The target is a histone acetyltransferase Rv0428c-like SH3 domain-containing protein from Microbacteriaceae.

Target sequence: MSSAAAAAARFVTEAAIGTRVVVRRTIEGGVTDAVGYLRACGPVDCVVETKRGLVTIVLAEIVAAKEVPPPPAPRAPRHPFAD

Starting nanobody, numbered sequentially: QVQLQESGGGLVQPGSSLRLSCAASGFTFSSSFMHWVRQAPGKGPEWVSIIDYSRGTANYATSVKGRFSISRDNPSKTLYLQMNSLRPEDSAVYYCARAIPGQIVVDDDNFPKAYRGQGTQVTVSS

Folding the sequences together gives this model.
């Protein structure tokens, strides 16, 4: 695990629940991003609410992560979480 | 093998309360994120709530926040959903679901049985 990957995992574990994040993780054949709201975080995994649903991400698979600004207000929002 | 069994549904009047239970086995419940998902007839699945296993925090869909409360009892491997102030639009089959790493609990076109139990019917009607 690179030092950048270790810093990304620490960011996720230390972020407040409800923080909007982008989390890049390894998958078979490459990487993928999850963009959305951090809804849960345990010692080895976390959950991000994306537009497509809630995805569980293994912290050890994270290669990059950061906080992102909120999206522009949609004309007809369909968020599953209340804030 | 993972098994999830929901119970506690029923036919009730608007404004009533119900408490759903989900008995879990075949995985380490105490280290799994757990969800409630509901599906009304002819509609896609709608995520309702999540409870984490580490911090004890819960999150809710906007449609149920303030009325529903998720909880868990790790020794008995049981997940709960307390539903208060029930409305006709809450009528659905309610499923508990286990988080599977890398997979989306609710997808636009898919909520397979591998993620959930058989469901328990909640009907809110006068």

Every structure here, and every verdict on whether a mutation helps, hurts or makes no difference, is computed rather than measured.

The first mutant changes the nanobody's Y to H at position 53, in CDR2. The tyrosine lies against target G42, P43 and D45 and hydrogen-bonds to D45. Computed binding goes down sharply from the starting design, which remains the reference. The mutant cannot be placed reliably, but histidine may be too short to reach the aspartate.

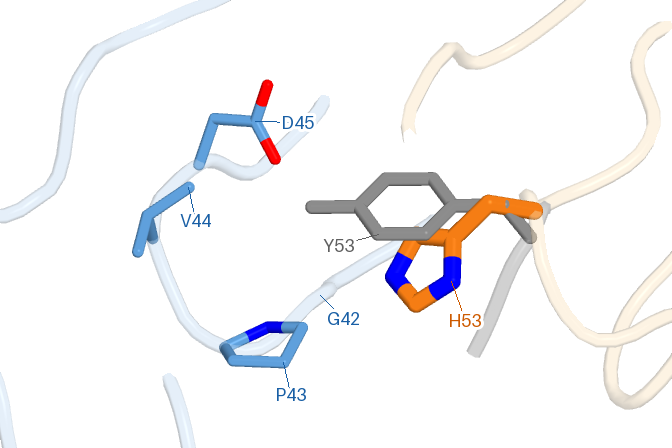
Y to H at position 53, overlaid on the reference pose, with the old side chain gray, the new one orange and target G42, P43, V44 and D45 blue. Throughout, dashed lines are the polar contacts of just the one model drawn; the description keeps to bonds found in a majority of the models.

Next is F to V at position 33, in CDR1, where the ring rests on target A40, C41, D45, C46, V47 and T56. The calculation disfavors the mutant. No dependable structure emerges, though valine probably covers too little of this largely nonpolar patch.

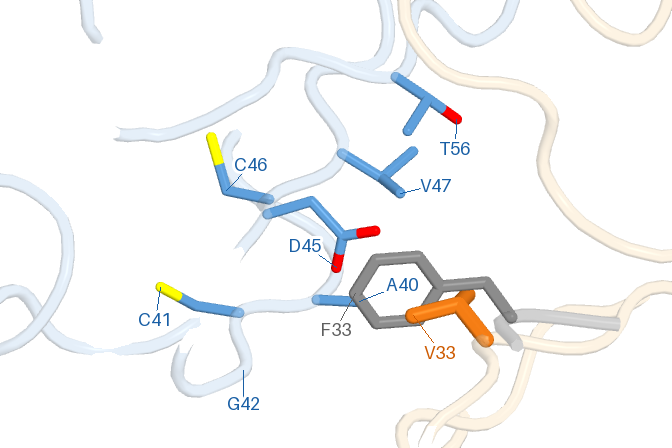
F to V at position 33, near target A40, C41, D45 and V47.

Two CDR2 mutations come together: D to A at position 52 and R to N at position 55. The aspartate grazes target A40 and C41, and the arginine grazes C41. The predicted effect is negative. With the mutant's placement uncertain, these light contacts do not reveal which mutation is responsible.

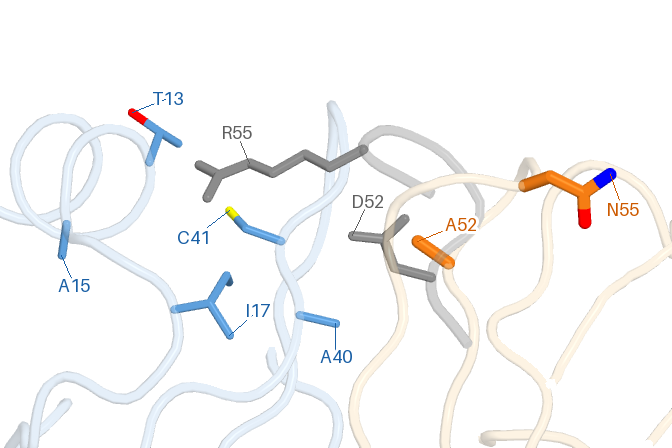
D to A at position 52 and R to N at position 55, near target T13, I17, A40 and C41.

Another pair combines F to H at position 33 with I to Y at position 104, in CDR3. The phenylalanine covers the patch around target V47, while the isoleucine touches target R52 and G53. Computed binding goes up, and this mutant becomes the reference. H33 stays against target A40, C41 and V47 and hydrogen-bonds to the backbone and side chain of D45. Y104 keeps the isoleucine's contacts and extends to target L54 and V55, while binder A99 and Q103 pick up target T56. The tyrosine's wider reach is a plausible cause, although neither mutation is isolated here.

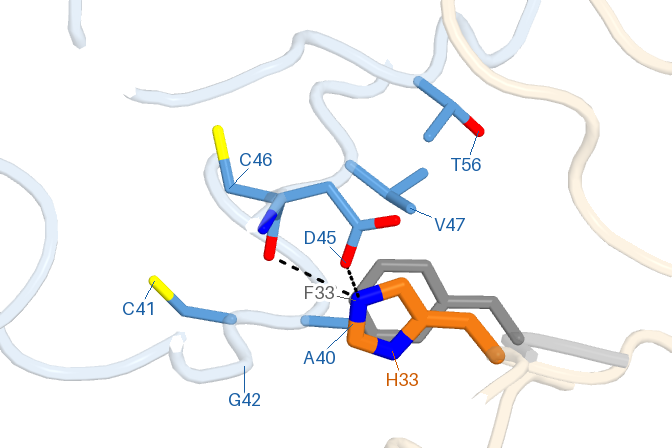
F to H at position 33, with target A40, C41, D45 and V47.

In CDR2, T to R at position 57 replaces a threonine that only brushes target I17. Computed binding holds about level, so the reference stands. The arginine leans on I17 and hydrogen-bonds to the backbone of target C41, but binder N59 loses its hydrogen bond to the backbone of target R39. Gains and losses may simply cancel.

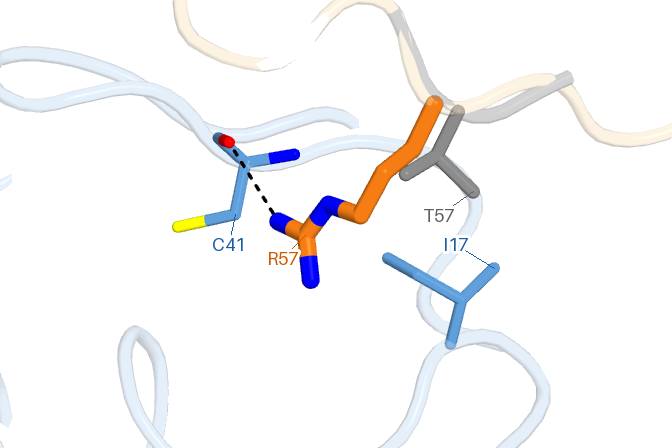
T to R at position 57, beside target I17 and C41.

The mutation I to V at position 100 shortens a CDR3 side chain in faint contact with target T56. The predicted effect is roughly neutral, and the reference keeps its isoleucine. Valine touches T56 just as faintly, suggesting that the missing carbon does little at the interface.

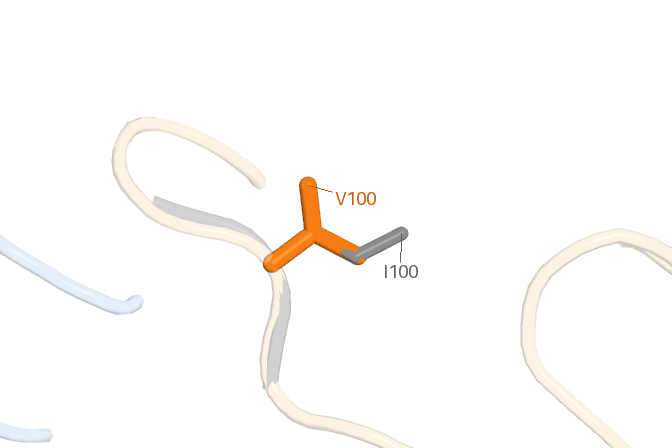
I to V at position 100, with no target residue near enough to draw.

With Y to L at position 104, the residue replaced is the tyrosine spanning target R52, G53, L54 and V55. The calculation strongly disfavors this mutant. It offers no trustworthy structure, but hydrophobicity alone seems insufficient: branched leucine lacks the long, flat ring and the hydroxyl of tyrosine.

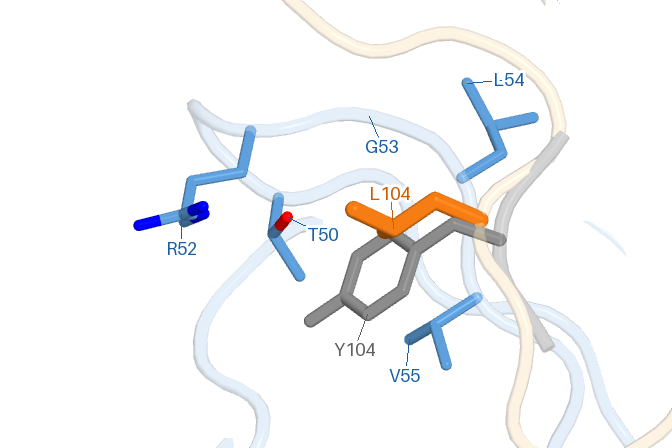
Y to L at position 104, near target R52, G53, L54 and V55.

A triple mutant carries I to D at position 50, G to A at position 102 and V to I at position 105. Binder I50 contacts target R39, A40 and V47, while G102 and V105 form backbone hydrogen bonds with target T56 and L54, respectively. Computed binding goes down steeply, and the mutant's position is unresolved. Burying a charge beside V47 could be costly, as could crowding the paired backbones, but the effects cannot be separated.

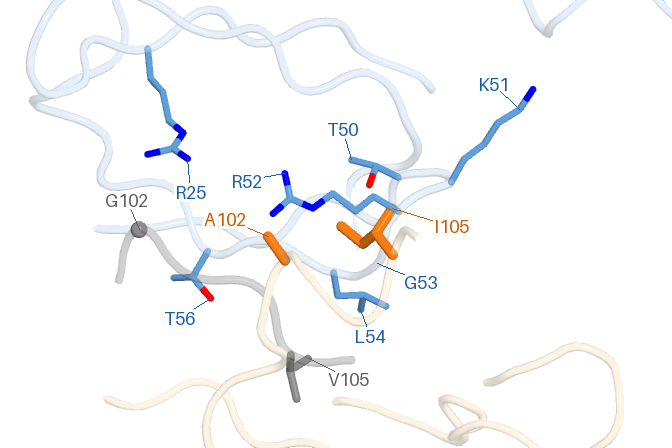
G to A at position 102 and V to I at position 105, overlaid on the reference pose near target R25, L54 and T56.

Within CDR3, P to I at position 101 joins V to M at position 106 and D to R at position 108. The proline skims target D45, T56 and V58, the valine skims R52, G53 and L54, and the aspartate's backbone hydrogen-bonds to that of target R52. The predicted effect is strongly negative. There is no reliable complex to inspect, but losing a rigid proline or reversing a charge might reshape the loop.

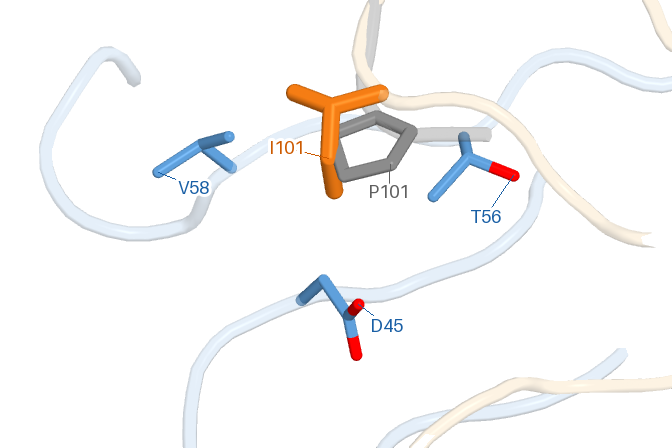
P to I at position 101, near target D45, T56 and V58.

The next mutant has H to F at position 33, S to A at position 54 and Q to K at position 103. The histidine sits on target A40, C41 and V47 and hydrogen-bonds to D45, the serine lightly touches C41, G42 and P43, and the glutamine pairs its backbone with target T56. The calculation favors the combination, making it the new reference. F33 trades the hydrogen bonds for packing against target D45 and C46, A54 settles on target P43, and K103 preserves the backbone bond. Better nonpolar packing may explain the gain, though no single mutation can claim it.

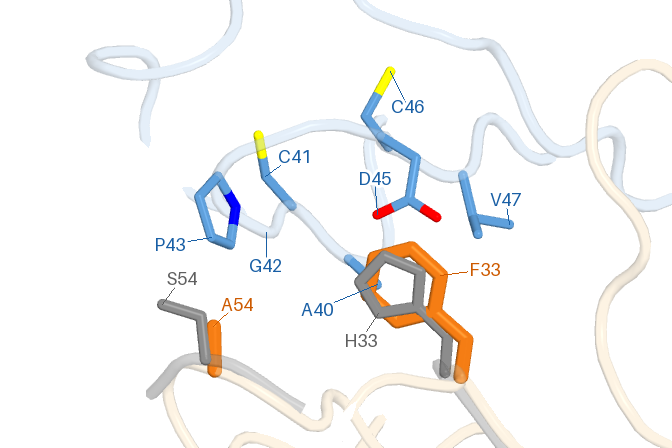
H to F at position 33 and S to A at position 54, with target P43, D45, C46 and V47.

On this reference, F to H at position 33 is paired with T to R at position 57. The phenylalanine covers target A40, C41 and D45 through V47, and the threonine just reaches target I17. Computed binding goes down. H33 again hydrogen-bonds to target D45 but gives up C46, and R57 again engages target I17 and C41. Since the arginine was neutral earlier, histidine is the likelier cause, perhaps because its hydrogen bonds do not repay the cost of burying a polar ring.

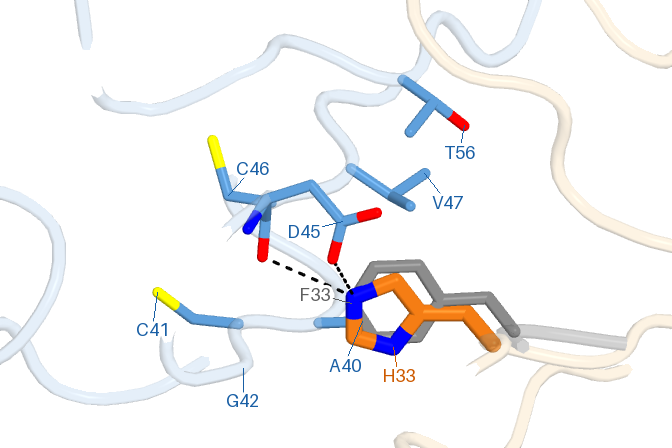
F to H at position 33, among target C41, D45, C46 and V47.

The mutation V to I at position 106 enlarges a CDR3 residue at the fringe of target R52 and G53. The predicted effect is positive, and the mutant takes over as the reference. The isoleucine itself hardly meets R52, so its own contacts do not explain the result. Elsewhere, binder I50 gains contact with target L54 and the backbone of G102 hydrogen-bonds to target R25, suggesting an indirect effect on how the nanobody sits.

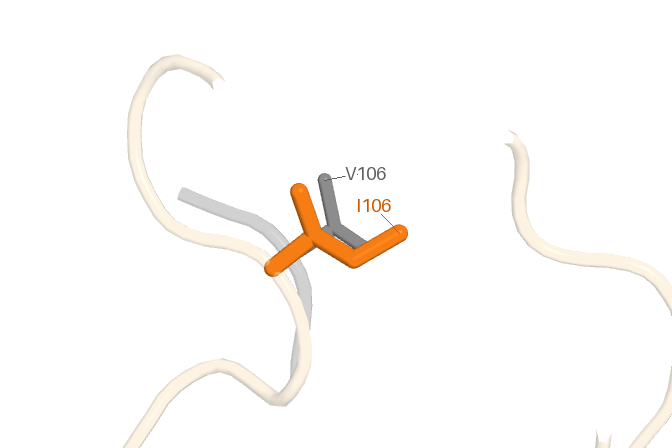
V to I at position 106, with no target residue close enough to show.

Two tyrosines change together, Y to F at position 53 and Y to R at position 104. The first contacts target G42 and P43 and hydrogen-bonds to D45, and the second lies along target R52 through V55. Computed binding goes down by a wide margin, leaving no credible model of the complex. Phenylalanine lacks the hydroxyl for D45, and arginine brings a positive charge near target R52, so either could contribute.

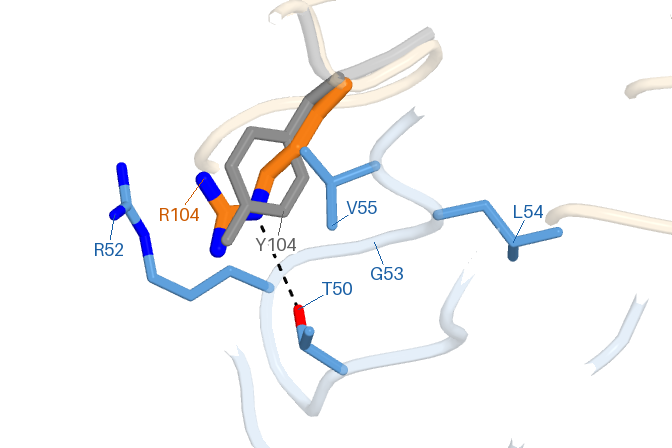
Y to R at position 104, near target R52, G53, L54 and V55.

Another mutant combines F to R at position 33, I to T at position 50 and A to F at position 99. The original residues touch, respectively, the target patch around C41 and V47, target V47 and L54, and target T56. The calculation heavily disfavors it. Its geometry is uncertain, but charged and polar groups probably suit this nonpolar surface poorly, and a ring may not fit where alanine does.

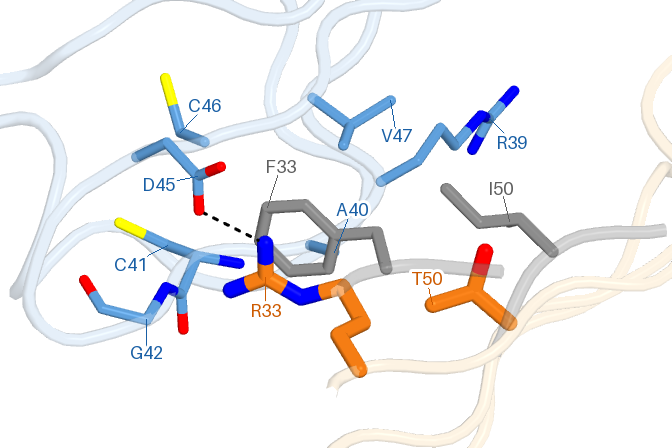
F to R at position 33 and I to T at position 50, near target R39, A40, C41 and V47.

Y to S at position 104 removes the ring that stretches from target R52 to V55. The predicted effect is large and negative. Of those contacts, serine retains only V55. Others rearrange, with binder I50 moving from target L54 to A40 and binder N59 no longer resting on target R39. A hydroxyl without the ring appears to be no substitute for tyrosine.

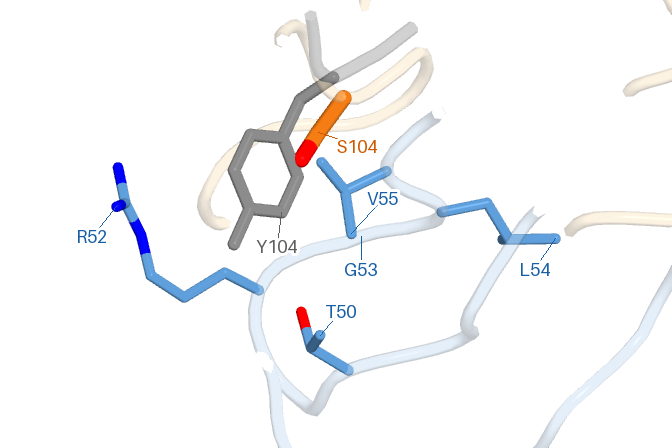
Y to S at position 104, with target R52, G53, L54 and V55.

F to H at position 33 is now combined with Y to I at position 104 and A to D at position 114. The phenylalanine covers the patch around target C46, the tyrosine spans target R52 through V55, and the CDR3 alanine has no consistent target contact. Computed binding goes far down. H33 hydrogen-bonds to target D45 but loses C46, I104 misses target L54, and D114 finds no steady partner. Binder I50 also leaves L54, and G102 loses its bond to target R25. Reduced packing at positions 33 and 104 would fit the earlier mutants, though the new charge may matter too.

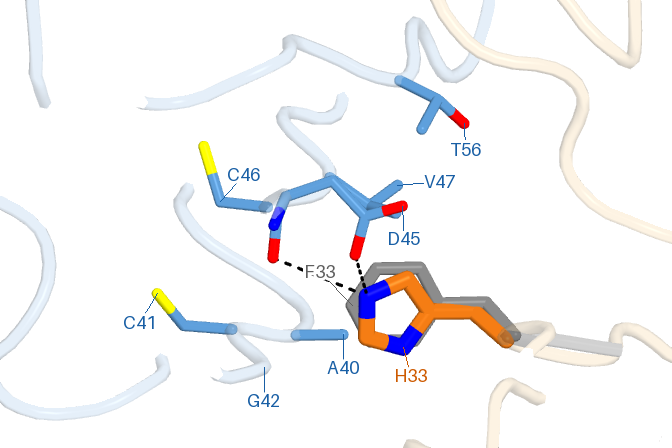
F to H at position 33, beside target A40, D45, C46 and V47.

The best design overall carries S to A at position 54, Q to K at position 103, I to Y at position 104 and V to I at position 106. The calculation strongly favors it over the start, with moderate confidence in the modelled interface.

Final sequence: QVQLQESGGGLVQPGSSLRLSCAASGFTFSSSFMHWVRQAPGKGPEWVSIIDYARGTANYATSVKGRFSISRDNPSKTLYLQMNSLRPEDSAVYYCARAIPGKYVIDDDNFPKAYRGQGTQVTVSS

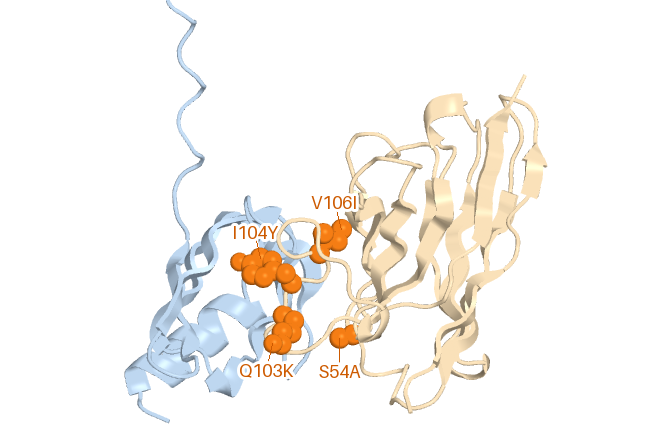
The final complex, with the target pale blue, the binder pale orange and side chains that differ from the start as orange spheres.

The predictions favor a binder built around three aromatic side chains. Phenylalanine at position 33 covers the target's A40, C41, C46 and V47, tyrosine at 53 lies on target P43 and hydrogen-bonds to D45, and tyrosine at 104 spans target R52 through V55. Around them, binder H35, W47 and I50 meet target L54, the backbone at positions 102, 103 and 105 pairs with the target strand at T56 and L54, and binder D107 forms a salt bridge with target R52. Isoleucine is preferred to valine at binder position 106, while A54 and K103 are supported only as part of a combination.

The predictions argue against valine at position 33, histidine at 53, and leucine or serine at 104. Less directly, because the mutations came in groups, they also discourage histidine or arginine at 33, polar residues at 50, and added bulk at 99 or 102. New hydrogen bonds do not reliably raise computed binding to this target, so the safer course is to preserve the aromatic packing and the paired backbones.